Replacements in a nanobody against the ribosomal protein bS20c

The target is the small ribosomal subunit protein bS20c from Rhodophyta: MSKNLSATKRTQISIRNRFRNRIYKSTIKTLTKKYLASLHNSNYDHALSNLAILYSKIDKAIKRGVIHKNNGSRKKSSLARAMKNALQ

The starting binder is a nanobody (VHH): QVQLQESGGGLVQAGGSLRLSCAASEHSSLFLNVGWFRQAPGKEREFVAAINLADGRTYYADSVKGRFTISRDNAKRTQYLQMSSLKPEDTAVYYCAASSSLDLEYDEDEWDYWGQGTQVTVSS

Folding the sequences together gives this model.
């Protein structure tokens, strides 16, 4: 039984980590859709507000180890390019 | 109300080439990725190719690398799938798709917008 406590604890940690990663992914997906819709509708005040929140969430995910730093930088670059393309 | 419309499907002999087109009704600001999936009879829909609209990166399923090329004309809001060296196993309905995800996703459930599909048939 004591040997299995370590395996049970690792299983519970794995479930918690997958749940936290799923919350992060869902949150970013929702915010990205809001950001893109704001750009589409030329609502640039809301788009800039959404972008700031997205950057903050990406930075937090990097700090927590949910995503790699290079992955986070790529995501920020993609979001910034979406704004640049919409302003053309 | 994004609408995707495929064109260019048809019958082609093995070894031949075909170019699929997909036009979007809305500006690309609503999504970050466009791509193609395909579904052969009795099989699950599978990823074929995609292009990220922000940085132009392209992605290919291993089964089509070197034979298929995805490209994008932003001014026309149209993406193209150039298919070369076609094989009978490339026979499928090809679907245009678009996604607002920041990561490229190979899972069809992560793609938000879909066309109606166009048939590609490769005869021996």
């Amino acid at each position: 039984m004591s040997k299995n406590l370590s395996a049970t604890k690792r299983t519970q940690i794995s479930i918690r980590n997958r749940f936290r990663n799923r919350i992060y992914k869902s949150t970013i997906k929702t915010l990205t859709k809001k950001y893109l819709a704001s750009l589409h509708n030329s609502n640039y005040d809301h788009a800039l507000s959404n972008l700031a929140i997205l950057y903050s969430k990406i930075d937090k995910a990097i700090k927590r180890g949910v995503i790699h730093k290079n992955n986070g930088s790529r995501k920020k670059s993609s979001l910034a390019r979406a704004m640049k393309n919409a302003l053309q | 109300q994004v609408q995707l419309q495929e064109s260019g499907g048809g019958l082609v002999q093995a070894g031949g080439s075909l170019r699929l087109s997909c036009a979007a009704s809305e500006h690309s600001s609503l999504f970050l990725n466009v791509g193609w999936f395909r579904q052969a009879p009795g099989k699950e829909r599978e990823f074929v190719a995609a292009i990220n609209l922000a940085d132009g990166r392209t992605y290919y399923a291993d089964s089509v690398k070197g034979r298929f090329t995805i490209s994008r004309d932003n001014a026309k809001r149209t993406q193209y799938l150039q298919m070369s060296s076609l094989k009978p196993e490339d026979t499928a309905v090809y679907y245009c798709a678009a996604s607002s995800s920041l990561d490229l996703e190979y899972d069809e459930d992560e793609w938000d917008y879909w066309g109606q599909g166009t048939q590609v048939t490769v005869s021996s």

The site is a helical surface on which target L36 and L79 lie among basic residues. From the binder's CDR1, E26 and S29 hydrogen-bond to target H40, L30 rests against that histidine, and L32 meets target L36. In CDR2, A54 lies against target S78 and R81, with a backbone hydrogen bond to R81, while R57 sits against target R74 despite their like charges. In CDR3, L102 contacts target T32, K75 and L79. The same loop forms salt bridges to target lysines: D103 to K75, E105 to K25, E110 to K25 and K29, and D112 to K33.

All structures and binding effects here come from computation, not from experiment. Residues are numbered sequentially along each chain, without an antibody numbering scheme. Every replacement is in the binder, and each candidate is built on and compared with the parent sequence, meaning the best design up to that point.

The first candidate carries S29P in CDR1, and its predicted effect is neutral. The serine's hydrogen bond to target H40 gives way to contact between the proline ring and target L39, H40 and A86. Elsewhere, binder E105 loses its salt bridge to target K25. The new nonpolar contact may roughly balance the lost polar ones, and the parent sequence stays as it is.

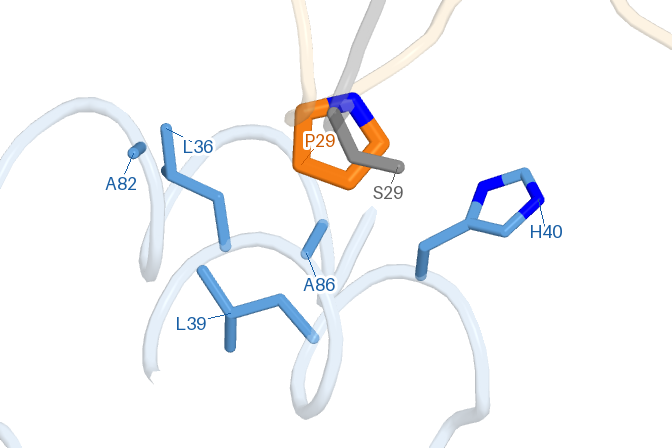
S29P near target L39, H40 and A86, with the old side chain gray, the new one orange and the target's residues blue. Here and below, any dashes link polar atoms that lie close in one sampled model; the description keeps to bonds found in a majority of the models.

For L30I, one position along, the predicted effect is negative. Leucine rests against target H40, and isoleucine keeps that contact while also reaching target L36, but binder S29 loses its hydrogen bond to H40. A side chain that branches next to the backbone may disturb the way this loop meets the histidine. Leucine is retained.

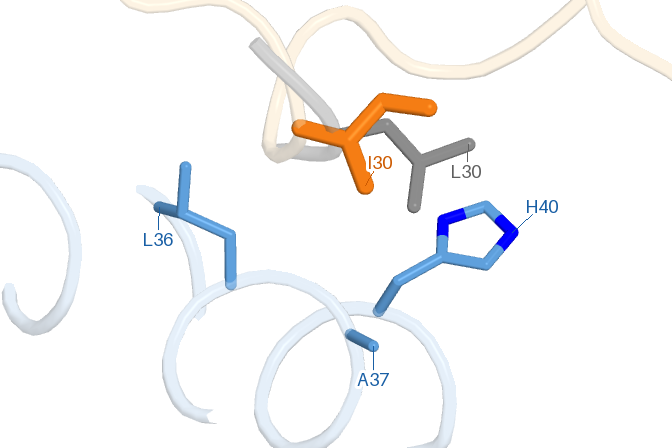
L30I with target L36, A37 and H40.

F31Y, also in CDR1, makes no appreciable difference to predicted binding. Phenylalanine and tyrosine both only graze target L36, and the added hydroxyl finds no partner on the target. The replacement is not kept.

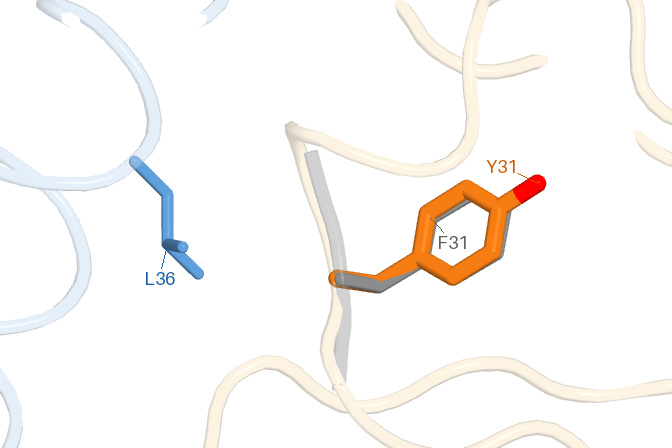
F31Y beside target L36.

In CDR3, S100M has a strongly negative predicted effect. The serine lies at the fringe of target T32, K33 and L36, whereas the methionine candidate cannot be placed reliably on the target. Light contact need not mean spare room, and the longer side chain may crowd the helix. Serine stays.

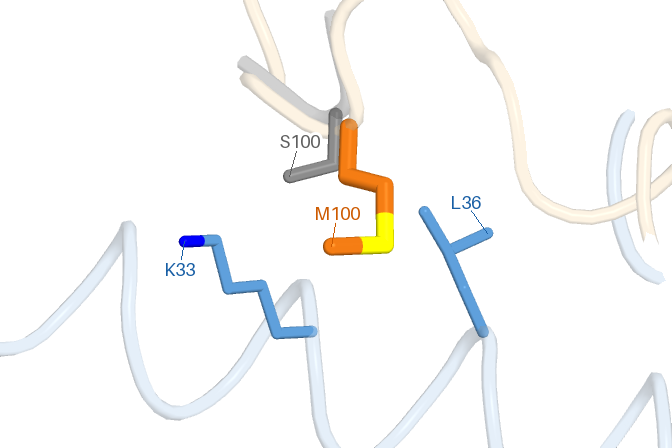
S100M near target K33 and L36, with the candidate laid onto the parent's pose.

The predicted effect of L102Y is strongly negative. In the parent sequence this CDR3 leucine sits among target T32, K75 and L79, a good setting for a compact aliphatic group. With tyrosine, no dependable binding arrangement emerges. A long, rigid ring with a polar tip probably fits this space poorly, and the candidate is dropped.

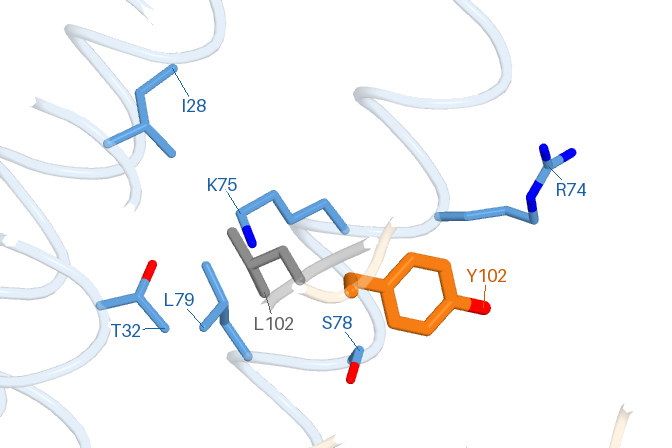
L102Y among target I28, T32, R74, K75, S78 and L79.

S100N puts an amide in place of the CDR3 serine, with a large negative predicted effect. The light contact with target T32, K33 and L36 gives way to a complex too uncertain to interpret. Asparagine is polar and methionine is not, so their shared result points to size, or to a role for serine in shaping the loop. The parent sequence is unchanged.

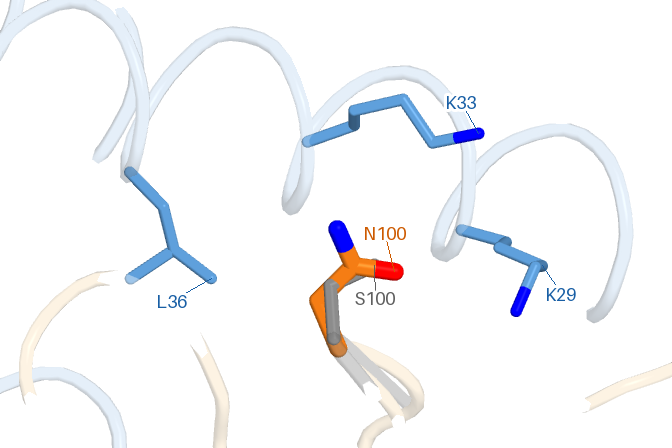
S100N with target K29, K33 and L36.

With N52Q in CDR2, the predicted effect is positive. The asparagine just brushes target S78, and the glutamine, one methylene longer, makes no consistent contact with the target. The contacts therefore do not explain the gain. This candidate becomes the parent sequence.

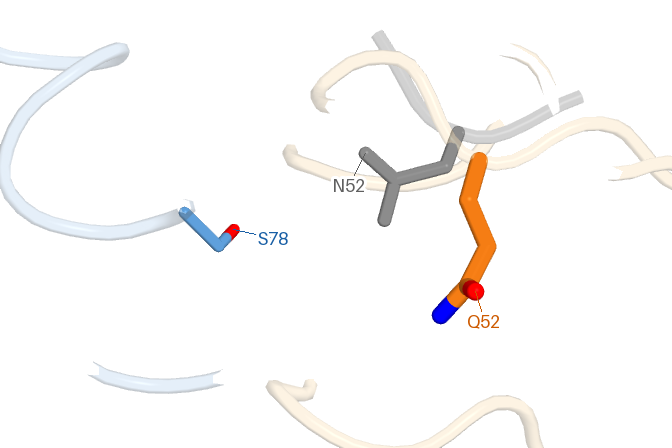
N52Q near target S78.

L32F in CDR1 gives a negative predicted effect. Leucine contacts target L36, while phenylalanine spreads across target T32, L36, S78 and A82. At the same time, binder R57 loses its contact with target R74. The ring may gain its surface at the expense of the fit elsewhere, and it is not adopted here.

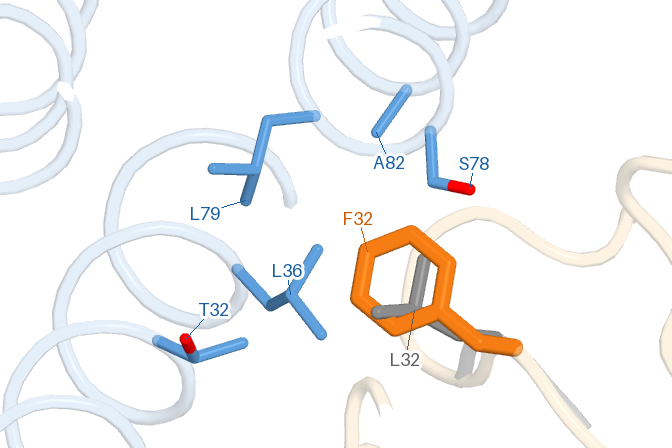
L32F with target T32, L36, S78, L79 and A82.

The next candidate carries A54Y in CDR2, and the predicted effect is positive. Tyrosine keeps the alanine's contacts with target S78 and R81, along with the backbone hydrogen bond to R81, and extends to target A82 and N85. A broad ring can lie along small helix residues and the stem of an arginine, which plausibly outweighs the loss of the hydrogen bond from binder E26 to target H40. The parent sequence now carries N52Q/A54Y.

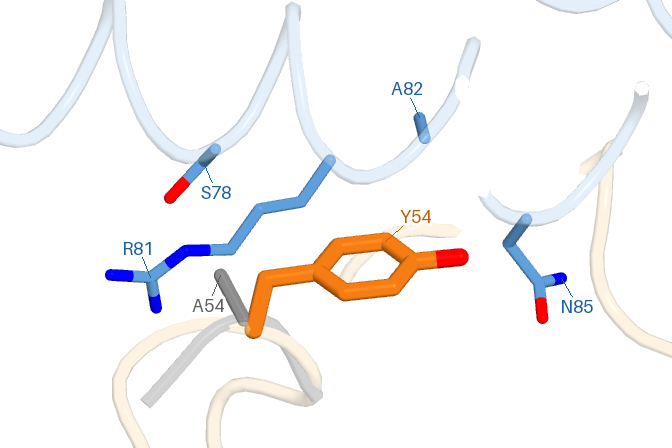
A54Y with target S78, R81, A82 and N85.

Combining S28T/F31Y/Y54L/S100R has a strongly negative predicted effect. In the parent sequence, binder S28 grazes target N85, F31 and S100 lightly touch the area around target L36, and Y54 covers the patch around target R81. The candidate has no trustworthy placement. S100R is a natural suspect, since it enlarges a sensitive position and brings positive charge near target K33, but the four replacements cannot be separated. None is kept.

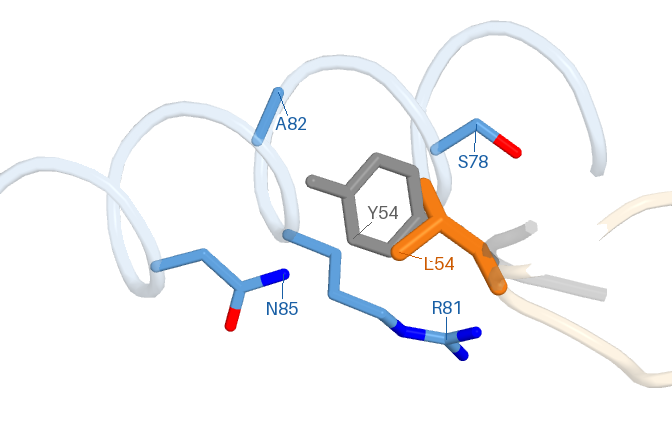
Y54L, one of the candidate's replacements, with target S78, R81, A82 and N85.

F31Y alone, now on the N52Q/A54Y parent sequence, has a strongly negative predicted effect. Where phenylalanine skims target L36, tyrosine lies against target S78, R81 and A82 and hydrogen-bonds to target N85. Binder L102 also picks up target I28. The new ring occupies the patch that binder Y54 covers in the parent sequence, which suggests that the nanobody has shifted into a less favorable position. A replacement that was neutral earlier is thus costly in this background, and it is set aside.

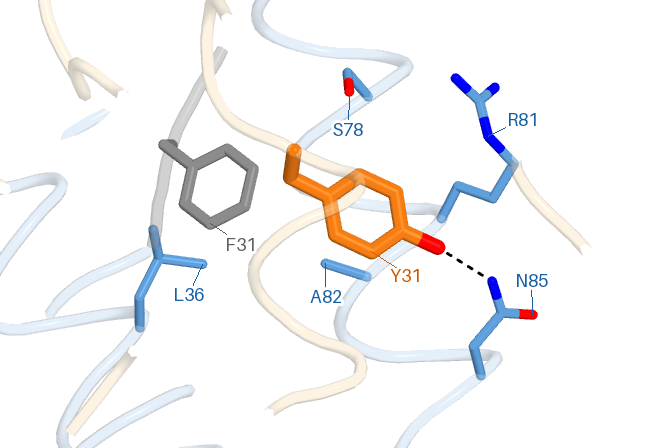
F31Y with target L36, S78, R81, A82 and N85, with the parent binder laid onto the new pose.

For S29L the predicted effect is negative, and by a wide margin. The CDR1 serine by now rests against target L39 and H40, and with leucine the binder has no well-defined position on the target. Proline was tolerated here in the starting design, so the difficulty may be leucine's greater reach more than its nonpolar character. Serine remains.

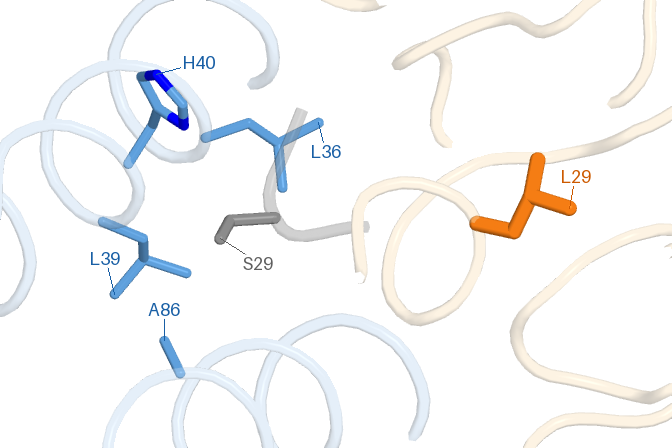
S29L near target L36, L39, H40 and A86, with the candidate laid onto the parent's pose.

L32F, this time alongside binder Y54, again has a negative predicted effect. The ring extends the leucine's contact with target L36 to target T32, S78, L79 and A82, and no other interaction is seen to break. The contacts do not account for the decline, and the parent sequence keeps its leucine.

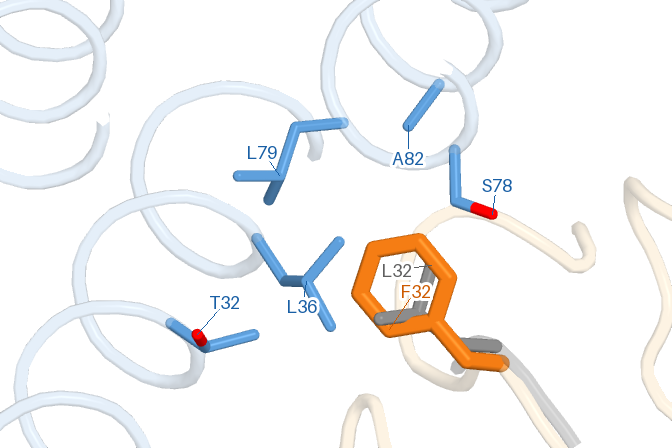
L32F in the N52Q/A54Y background, with target T32, L36, S78, L79 and A82.

The combination F31Y/L32F/N33H/E110G has a positive predicted effect. Binder Y31 stays at the edge of target L36, as the phenylalanine did, and F32 widens the leucine's contact to cover target T32, L36, S78, L79 and A82. Binder H33, like the asparagine before it, has no lasting target contact. In CDR3, G110 gives up the glutamate's salt bridge to target K29 and only skims that lysine, while binder Q52 gains a hydrogen bond to target S78.

F31Y and L32F are each unfavorable alone on this same parent sequence, so their effects evidently depend on the accompanying replacements. Histidine or glycine might let the loops settle differently, but no single replacement can be credited. All four enter the parent sequence.

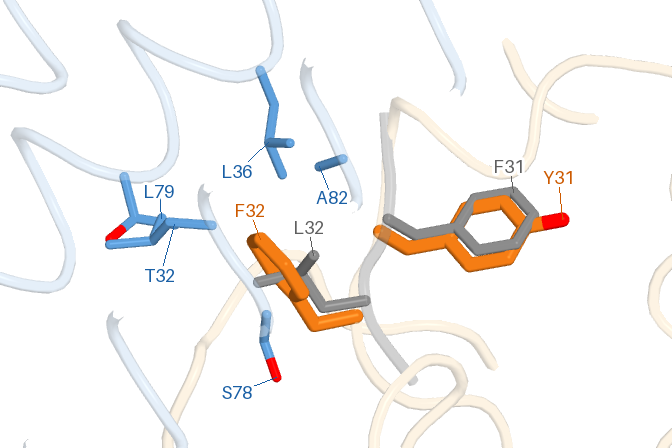
L32F and F31Y with target T32, L36, S78, L79 and A82.

F32M leaves predicted binding about level. Methionine keeps the ring's contacts with target L36 and S78 and gives up those with target T32, L79 and A82, while binder L102 gains contact with target I28. In this background a flexible nonpolar side chain seems to serve about as well as an aromatic one. Phenylalanine is retained.

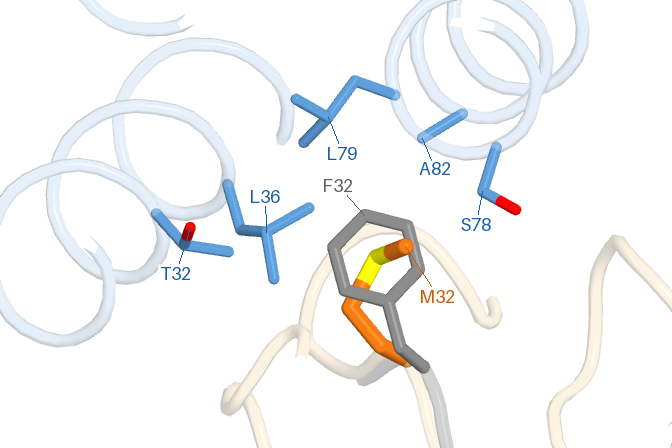
F32M with target T32, L36, S78, L79 and A82.

For H27M/Y54R/D55R/D109N, the predicted effect is strongly negative. Binder H27 and D109 have no regular target contacts in the parent sequence, whereas Y54 lies on target S78, R81 and A82, and D55 lightly touches target R74, S78 and R81. The candidate yields no reliable complex. Adding two arginines and removing two acids makes the binder more positive against a basic surface, so repulsion is a likely cause, though no replacement is isolated. The candidate is not kept.

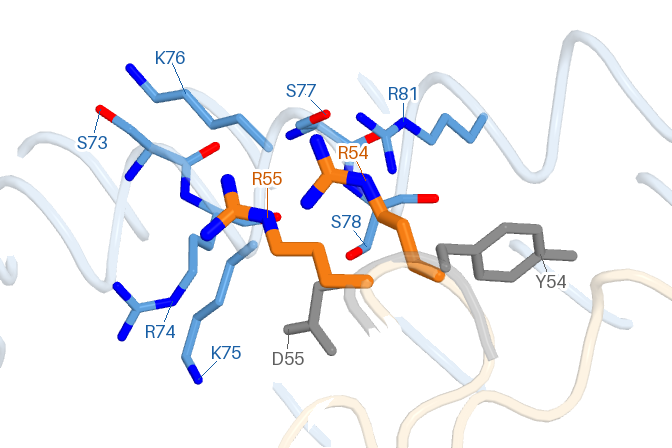
Y54R and D55R near target R74, K75, S78 and R81, with the candidate laid onto the parent's pose.

The best design overall carries F31Y/L32F/N33H/N52Q/A54Y/E110G. Its predicted binding is far better than that of the starting nanobody, and its interface is modelled with confidence. Its sequence is: QVQLQESGGGLVQAGGSLRLSCAASEHSSLYFHVGWFRQAPGKEREFVAAIQLYDGRTYYADSVKGRFTISRDNAKRTQYLQMSSLKPEDTAVYYCAASSSLDLEYDEDGWDYWGQGTQVTVSS

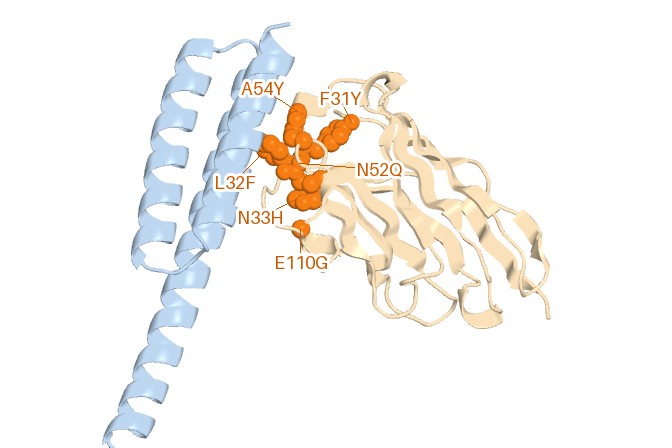
The whole final complex, with the target pale blue, the binder pale orange and the side chains that differ from the start as orange spheres.

The predictions favor a binder that covers the middle of this site with nonpolar side chains and meets the surrounding lysines with acids. Binder L102 sits against target T32, K75 and L79, where leucine is strongly preferred to tyrosine. Binder position 32 covers target L36 and its neighbors, with phenylalanine or methionine in the final background, although leucine does better than phenylalanine in the earlier ones. Tyrosine is favored over alanine at binder position 54, along target S78, R81 and A82, and leucine over isoleucine at position 30, against target H40. Glutamine is favored at position 52 and hydrogen-bonds to target S78 in the final model. Binder D103, E105 and D112 pair with target K75, K29 and K33 respectively, though none is tested by replacement, and the favored combination does without E110.

The predictions argue against enlarging binder S100 or placing leucine at position 29. Less directly, since the evidence comes from combinations, they also argue against adding positive charge opposite target K33, R74 and R81. Wider contact alone does not ensure better predicted binding, and the aromatic replacements at binder positions 31 and 32 are favored only as part of the set that includes N33H and E110G.